The starting design is a 63-residue minibinder set against an RloB domain-containing protein from Actinomyces.

Target sequence: MSSTSTWRGEITEKEYFTALGSDPRYRARAGHGGVTIQVVRSQGHPEELVRAACWDKEHSDYPEEDQYWCVFDVEAPEPHPHLRQACQRAERAGVRTAVSNPCFELWLILHHRDHWGYLTTAQAGTLRNQLDRSVSKHINSVIYMDRRAEAAQRARSLRGRHERDRAEFPADNPSSGVDLLLDALDQAALPRF

Starting design: MTIHDIRKSGYDPDAPEPTVEPEDDDNVVVVDTPPGASDEEGRAAYRAGRRLARRLQAERAAR

Co-folded model of the target and the binder:
């Protein structure tokens, strides 16, 4: 990661999910409530994030309508301790997880091209910066939004390879489950007629 | 949908209480909670954000 333009050199989850929510398919319209996205951002450990999401789910005023997701980086070469326990706790509570190995930047890379080889967190950040041609102070989210289907296909292909190789968390580098979050959004946005 | 996400930017101990803001598009509500926020502050911000999200959704559906 470049220290001189950290926020400019990265596409953050916030910017990505904000752009995602602008998609007309998710907007409320006559006869359809649409899907509103709430992004809760915290600096903390995965266990703390899961605890917060579980509490939010348990105290939801609209438990039948709301979905809860946690977005995690595995990290490499040193994975987060206890991330597996955090994911298992989320699953037991009905909180879904979108896990990227080593990090969310891998999901962004998949919008540009295939990538099959092992990546550290630092390498993923460097490669993403190169692919974005980081000459702008802002990330052009339109480019990413137009390529979501390609990214999802590439994520599925990676997952299929790891399944064939019997590579399991955290050895399933690289991979991302953000495509499953996108599928859930698309499903939630479908008309009910 | 509520997405819980880890902020990658540095912690600022002087940061104000968690904030709830609609973004450029009123279909997204962002709640930023600093690492030092109490559980009560985080929960209050979440609930305020949730109420705002529901209100925006209802207003759009009525059009």

All structures here are computed, and every verdict on binding comes from a prediction about the interface, with nothing measured.

The binder's first strand lies between two target strands, making backbone hydrogen bonds with Gln38 to Ser42 on one side and Gln67 to Val71 on the other. Binder residues Asn27 to Thr33 pair with the opposite edge of the Gln38 strand, while the binder's helix reaches target Trp55, Asp56 and Tyr62. Each candidate is made from the best design so far, and every change is to the binder.

## Candidate 1

Q: True or false: with K8E/R50E, the binder is predicted to bind less well than the starting design.

A: False; predicted binding improves, and both changes are kept. On the first strand, Lys8 gives up salt bridges to target Glu13 and Asp73, and Glu8 only grazes the surface. On the helix, Arg50 formed a salt bridge with target Asp66, whereas Glu50 hydrogen bonds to Ser60 and rests against Tyr62. These new contacts may outweigh the lost bridges, but neither change can be credited alone.

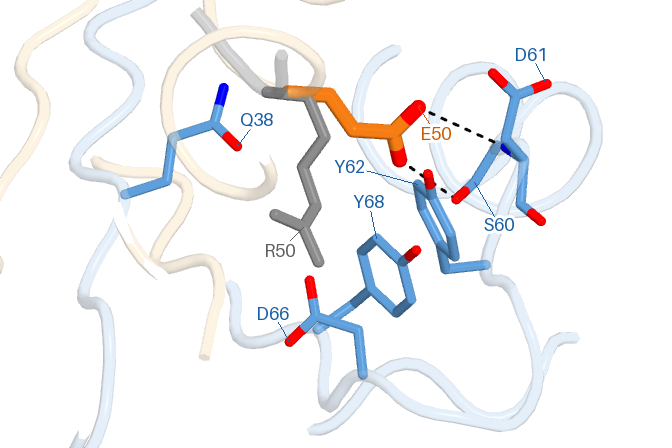
R50E beside target Ser60, Tyr62 and Asp66, with the old side chain gray, the new one orange and target residues blue. Each close-up shows one of several predicted models, with close polar atoms joined by dashes; the text goes by what most predictions agree on, which may be fewer bonds.

## Candidate 2

Q: Which better describes I3V/V31A: a stronger predicted binder than the best design so far, or a weaker one?

A: A weaker one, so it is set aside. Both strand residues shrink. Val3 still touches target Phe17 and Val71 but loses Ile37 and Leu181, while Ala31 keeps target Val40 and loses Gln38. Less nonpolar surface buried is the likely cost.

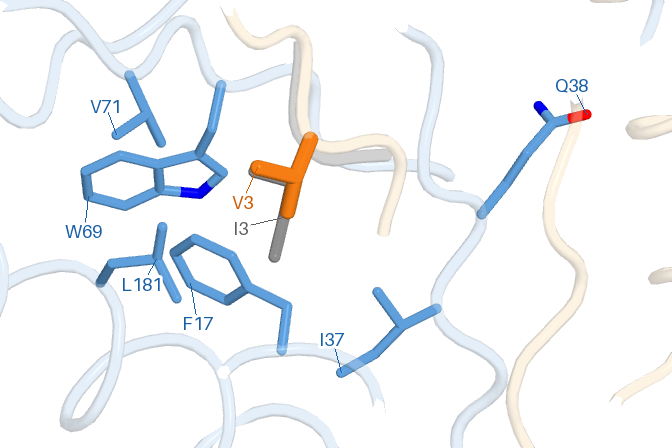
I3V among target Phe17, Ile37, Val71 and Leu181.

## Candidate 3

Q: Is it true that R7I/E8R/N27A would leave predicted binding unaffected?

A: No, it drops sharply, and the binder cannot be placed reliably. Strand residue Arg7 lay along target Arg41 to Gln43, Glu8 made little contact, and loop residue Asn27 hydrogen bonded to the backbone of target Gly21 and Tyr26. An alanine side chain cannot make those bonds, which may be part of the loss.

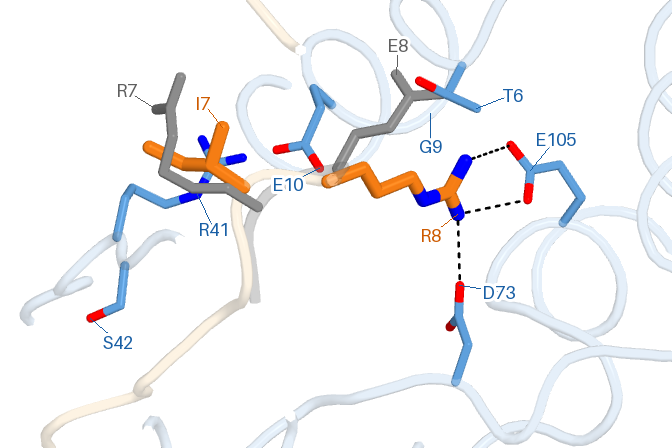
R7I/E8R near target Glu10, Arg41, Ser42 and Asp73.

## Candidate 4

Q: True or false: with Q57N, modelled binding falls short of the best design so far.

A: True, so Gln57 stays. From the helix it touches target Gly33 and hydrogen bonds to Thr36 and the Gly34 backbone. Asparagine keeps only the Thr36 bond, presumably because the same amide on a shorter arm reaches less of this loop.

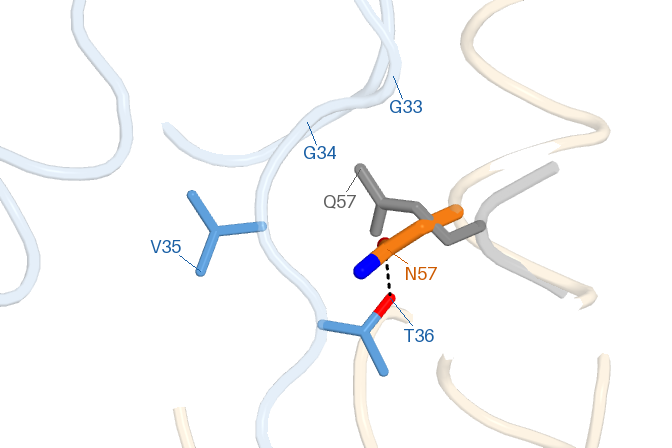
Q57N beside target Gly33, Gly34 and Thr36.

## Candidate 5

Q: Is P35K expected to be a stronger binder than the best design so far, or a weaker one?

A: A weaker one. Loop residue Pro35 only brushes target Gln43, while lysine lies against it and adds a backbone hydrogen bond, so the local contacts do not explain the decline. Elsewhere, target Arg41 switches its salt bridge from binder Asp5 to Asp32.

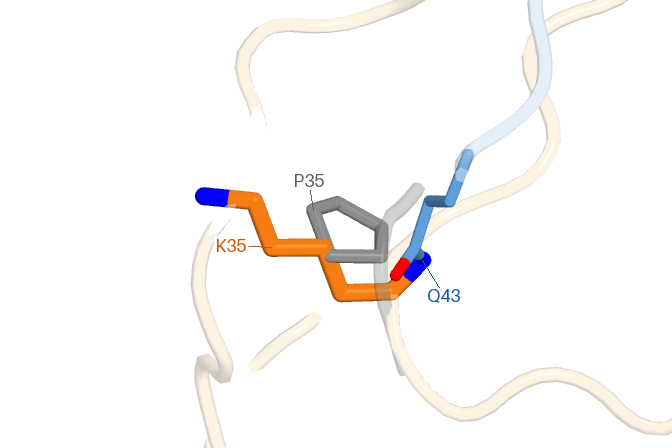
P35K next to target Gln43.

## Candidate 6

Q: Would A37R/R43W leave computed binding as it is?

A: No, it falls steeply, leaving no dependable bound arrangement. Loop residue Ala37 had no lasting target contact, and helix residue Arg43 lay against target Trp55. Arginine can pair its charge with an aromatic ring, which tryptophan cannot reproduce, though A37R may also contribute.

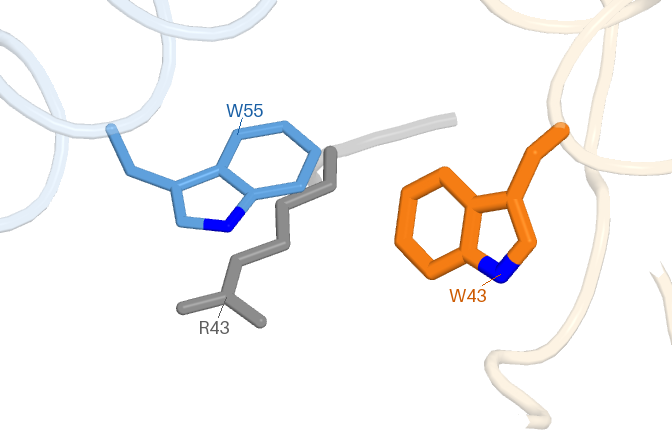
R43W near target Trp55, with the variant laid onto the earlier design's pose.

## Candidate 7

Q: True or false: D32P is predicted to bind less well than the best design so far.

A: True, and by a wide margin, with the binder's placement now uncertain. Asp32 touched target Trp7 and Arg41 and formed a salt bridge with Lys14. Proline removes the charge and probably distorts a strand whose neighbouring residues pair with the target's backbone.

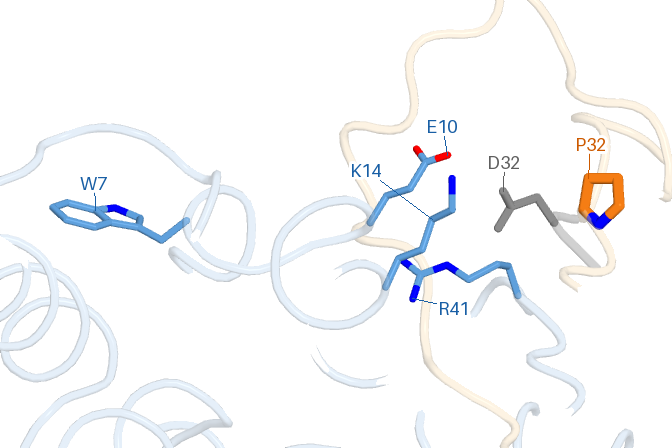
D32P among target Trp7, Lys14 and Arg41.

## Candidate 8

Q: Which fits R47N: stronger predicted binding than the best design so far, or weaker?

A: Far weaker, and no trustworthy complex emerges. Helix residue Arg47 formed a salt bridge with target Asp61. Asparagine is short and neutral, so this single change suggests that reach, positive charge or both matter beside that acidic loop.

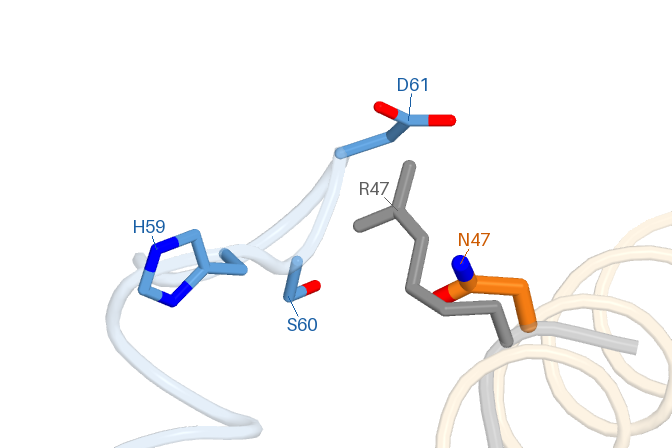
R47N beside target His59, Ser60 and Asp61.

## Candidate 9

Q: Is it true that R43A/Y46M/R47T would make no difference to modelled binding?

A: No, it drops greatly, and the binder has no clear seat. These helix positions supplied Arg43 against target Trp55, Tyr46 across Gln38, Val40 and Asp56, and Arg47 opposite Asp61. Losing Arg47 could be enough, given R47N, but the effects are not separated here.

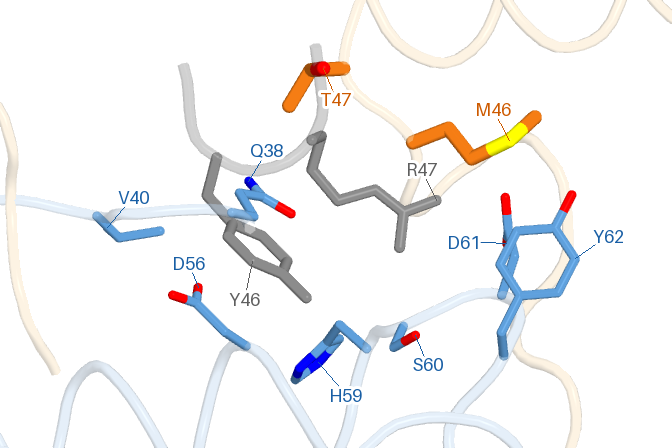
Y46M/R47T near target Gln38, Asp56 and Asp61, with the variant laid onto the earlier design's pose.

## Candidate 10

Q: True or false: with H4Y/D5E, the binder is no longer expected to bind as well as the best design so far.

A: False; it is predicted to bind better, and both changes carry forward. Tyr4 retains histidine's contacts with target Val40, Leu49, Ala53 and Cys70, and now leans on Asp56 as well as hydrogen bonding to it. Glu5 keeps the salt bridge to target Arg41 and also reaches Lys14 and Val39. The larger side chains plausibly fill more space while preserving the strand pairing.

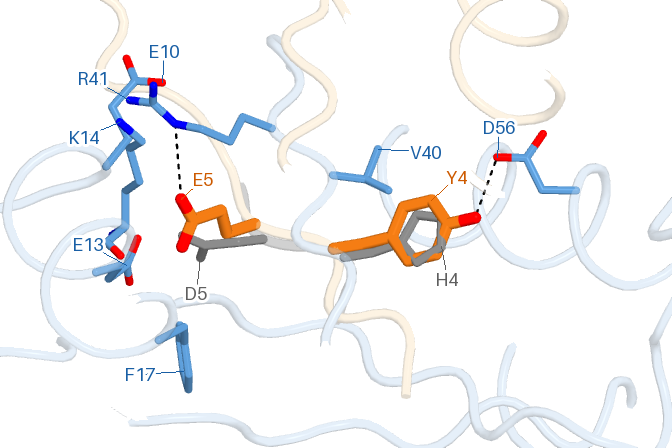
H4Y/D5E among target Lys14, Val40, Arg41 and Asp56.

## Candidate 11

Q: Does N27Q/V31F make a stronger or a weaker predicted binder than the best design so far?

A: A much weaker one, without a reliable docking position. Asn27 hydrogen bonded to the backbone of target Gly21 and Val35, and Val31 sat against Gln38 and Val40. Glutamine may overshoot those backbone groups, or phenylalanine may crowd the strand.

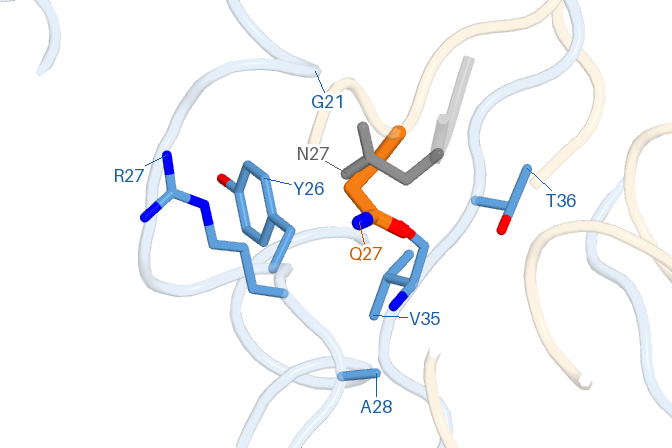
N27Q near target Gly21, Tyr26 and Val35.

## Candidate 12

Q: Would predicted binding be unaffected by I3F/I6R/N27D?

A: No, it plunges, and how the chains meet becomes unclear. Ile3 nestled against target Phe17 and Leu181, and Ile6 against His45, Pro46 and Leu49. A bulky ring and a charge may suit these largely nonpolar sites poorly. Asp27 also lacks the side-chain donor that asparagine offers to backbone carbonyls.

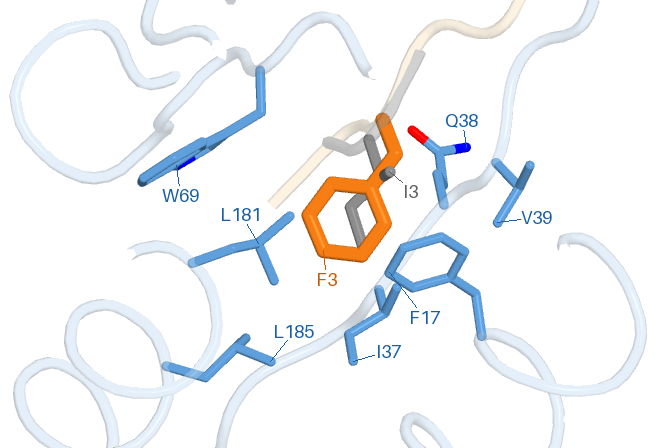
I3F among target Phe17, Ile37, Trp69 and Leu181.

## Candidate 13

Q: True or false: E23D lowers computed binding relative to the best design so far.

A: False; it rises, and the change is kept. Loop residue Glu23 skimmed target Lys14 and Thr18, and Asp23 skims Thr18 and Ser22, which does not explain the gain.

The binder also repositions, with its first strand sliding along the target. Met1 loses its backbone bonds to target Thr36 and Gln38, Thr2 now pairs with Thr36, and Ile3 with Gln67. Ile6 takes over Ile3's site at target Phe17 and Leu181. This new register may account for the improvement, though why so small a change produces it is unclear.

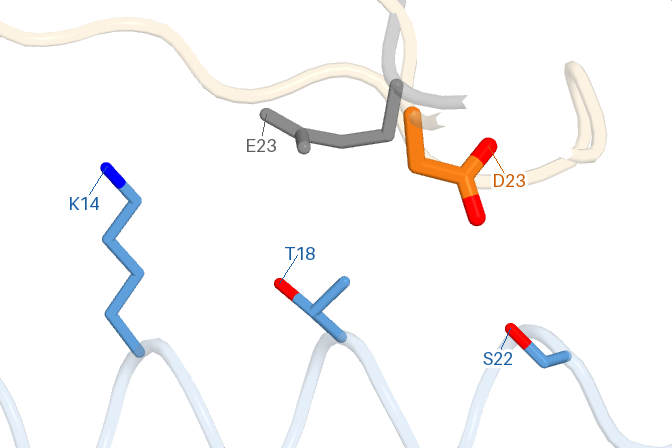
E23D beside target Lys14, Thr18 and Ser22.

## Candidate 14

Q: Which better describes I6P/Y46F: stronger modelled binding than the best design so far, or weaker?

A: Far weaker, and the binder moves again. Ile6 fitted against target Phe17, Ile37 and Leu181 and made backbone bonds to Gln38 and Val40. Pro6 loses all of these. Phe46 still touches target Gln38 and Asp56 but lacks tyrosine's bond to Ser60. Proline is the likelier cause, since it has no backbone NH for strand pairing.

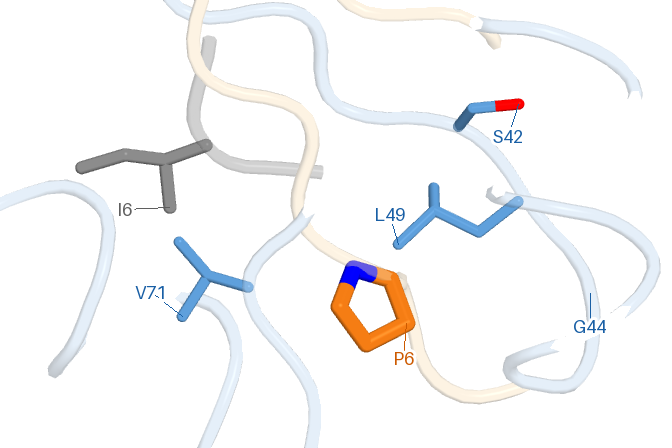
I6P near target Ser42, Leu49 and Val71, with the old binder laid onto the new pose.

## Candidate 15

Q: Is it true that D23A/T33V/Y46F would leave predicted binding unchanged?

A: No, it rises, and all three changes are kept. Ala23, like Asp23, hardly meets the target. Val33 preserves threonine's backbone pairing with target Arg41 and adds contact with Ser42. Phe46 stays against target Gln38 and Asp56 while giving up Val40 and the Ser60 bond. The credit cannot be divided, but the tyrosine hydroxyl appears dispensable, which points again to proline in the previous candidate.

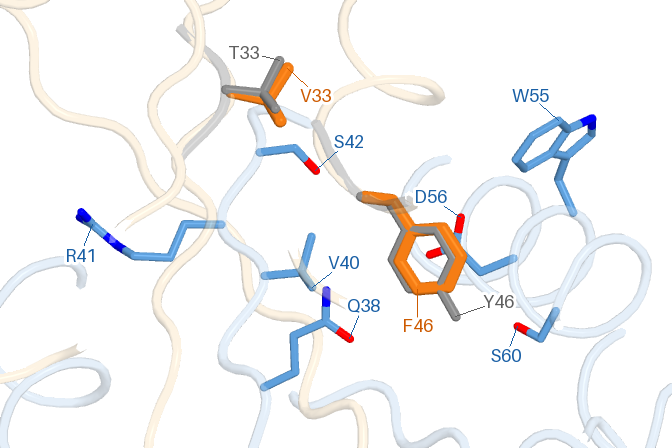
T33V/Y46F among target Gln38, Arg41, Ser42 and Asp56.

## Candidate 16

Q: True or false: with V28D/V29D, predicted binding no longer matches the best design so far.

A: True; it is far lower, and no convincing complex forms. Val28 rested on target Thr18 and Gly21, and Val29 made backbone bonds to Ile37 and Val39. Aspartate favors strands much less than valine does, and adjacent negative charges probably sit poorly in this close interface.

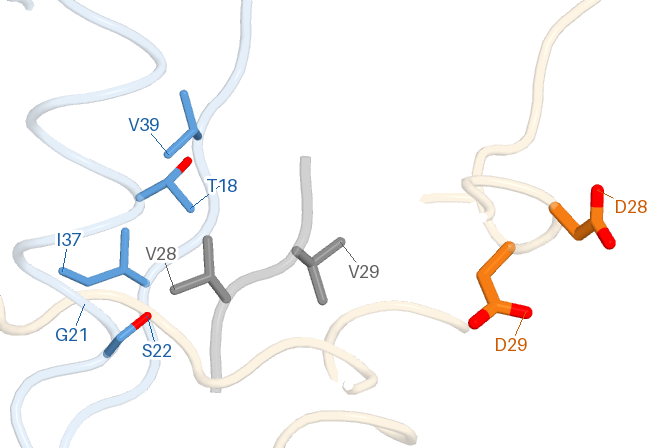
V28D/V29D near target Thr18, Gly21, Ile37 and Val39, with the variant laid onto the earlier design's pose.

## The final design

The overall best is candidate 15, which carries H4Y/D5E/K8E/E23A/T33V/Y46F/R50E. It is predicted to bind far better than the start, and its interface is modelled with confidence.

Final sequence: MTIYEIRESGYDPDAPEPTVEPADDDNVVVVDVPPGASDEEGRAAFRAGERLARRLQAERAAR

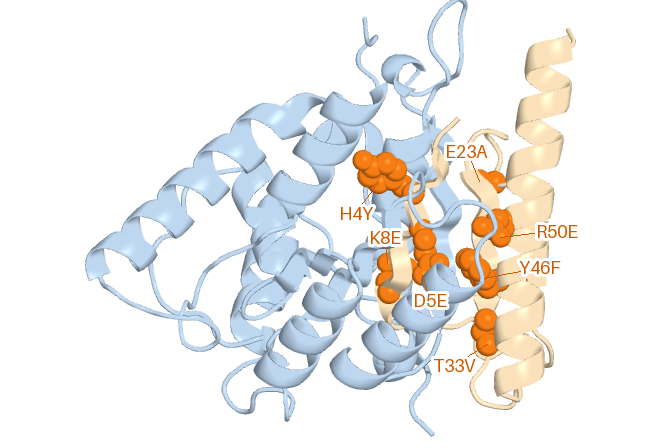
The whole final complex, with the target pale blue, the binder pale orange and side chains that differ from the start as orange spheres.

## What this target wants

The predictions favor a binder that pairs with both edges of the target strand running from Thr36 to Ser42. Because the binder's first strand can slide, its needs are best read by target site. In the final register, aromatic Tyr4 covers target Trp69, Leu181 and Leu185, and branched, nonpolar Ile6 meets Phe17 and Ile37. Positive Arg7 forms a salt bridge with target Asp56, as negative Glu8 does with Arg41.

On the other edge, they favor the short amide of Asn27 against the target's backbone, valines at 28, 29, 31 and 33, and acidic residues facing target Arg27 and Arg41. On the helix, they favor Arg43 against target Trp55, an aromatic ring at 46 over Gln38 and Asp56, and Arg47 near Asp61.

They disfavor proline within the pairing strands, lysine in place of Pro35, and shortening Arg47 or Gln57 to asparagine. Replacing Asn27, resizing Val31 and putting acids at 28 and 29 also look unfavorable, although that evidence comes only from combined changes.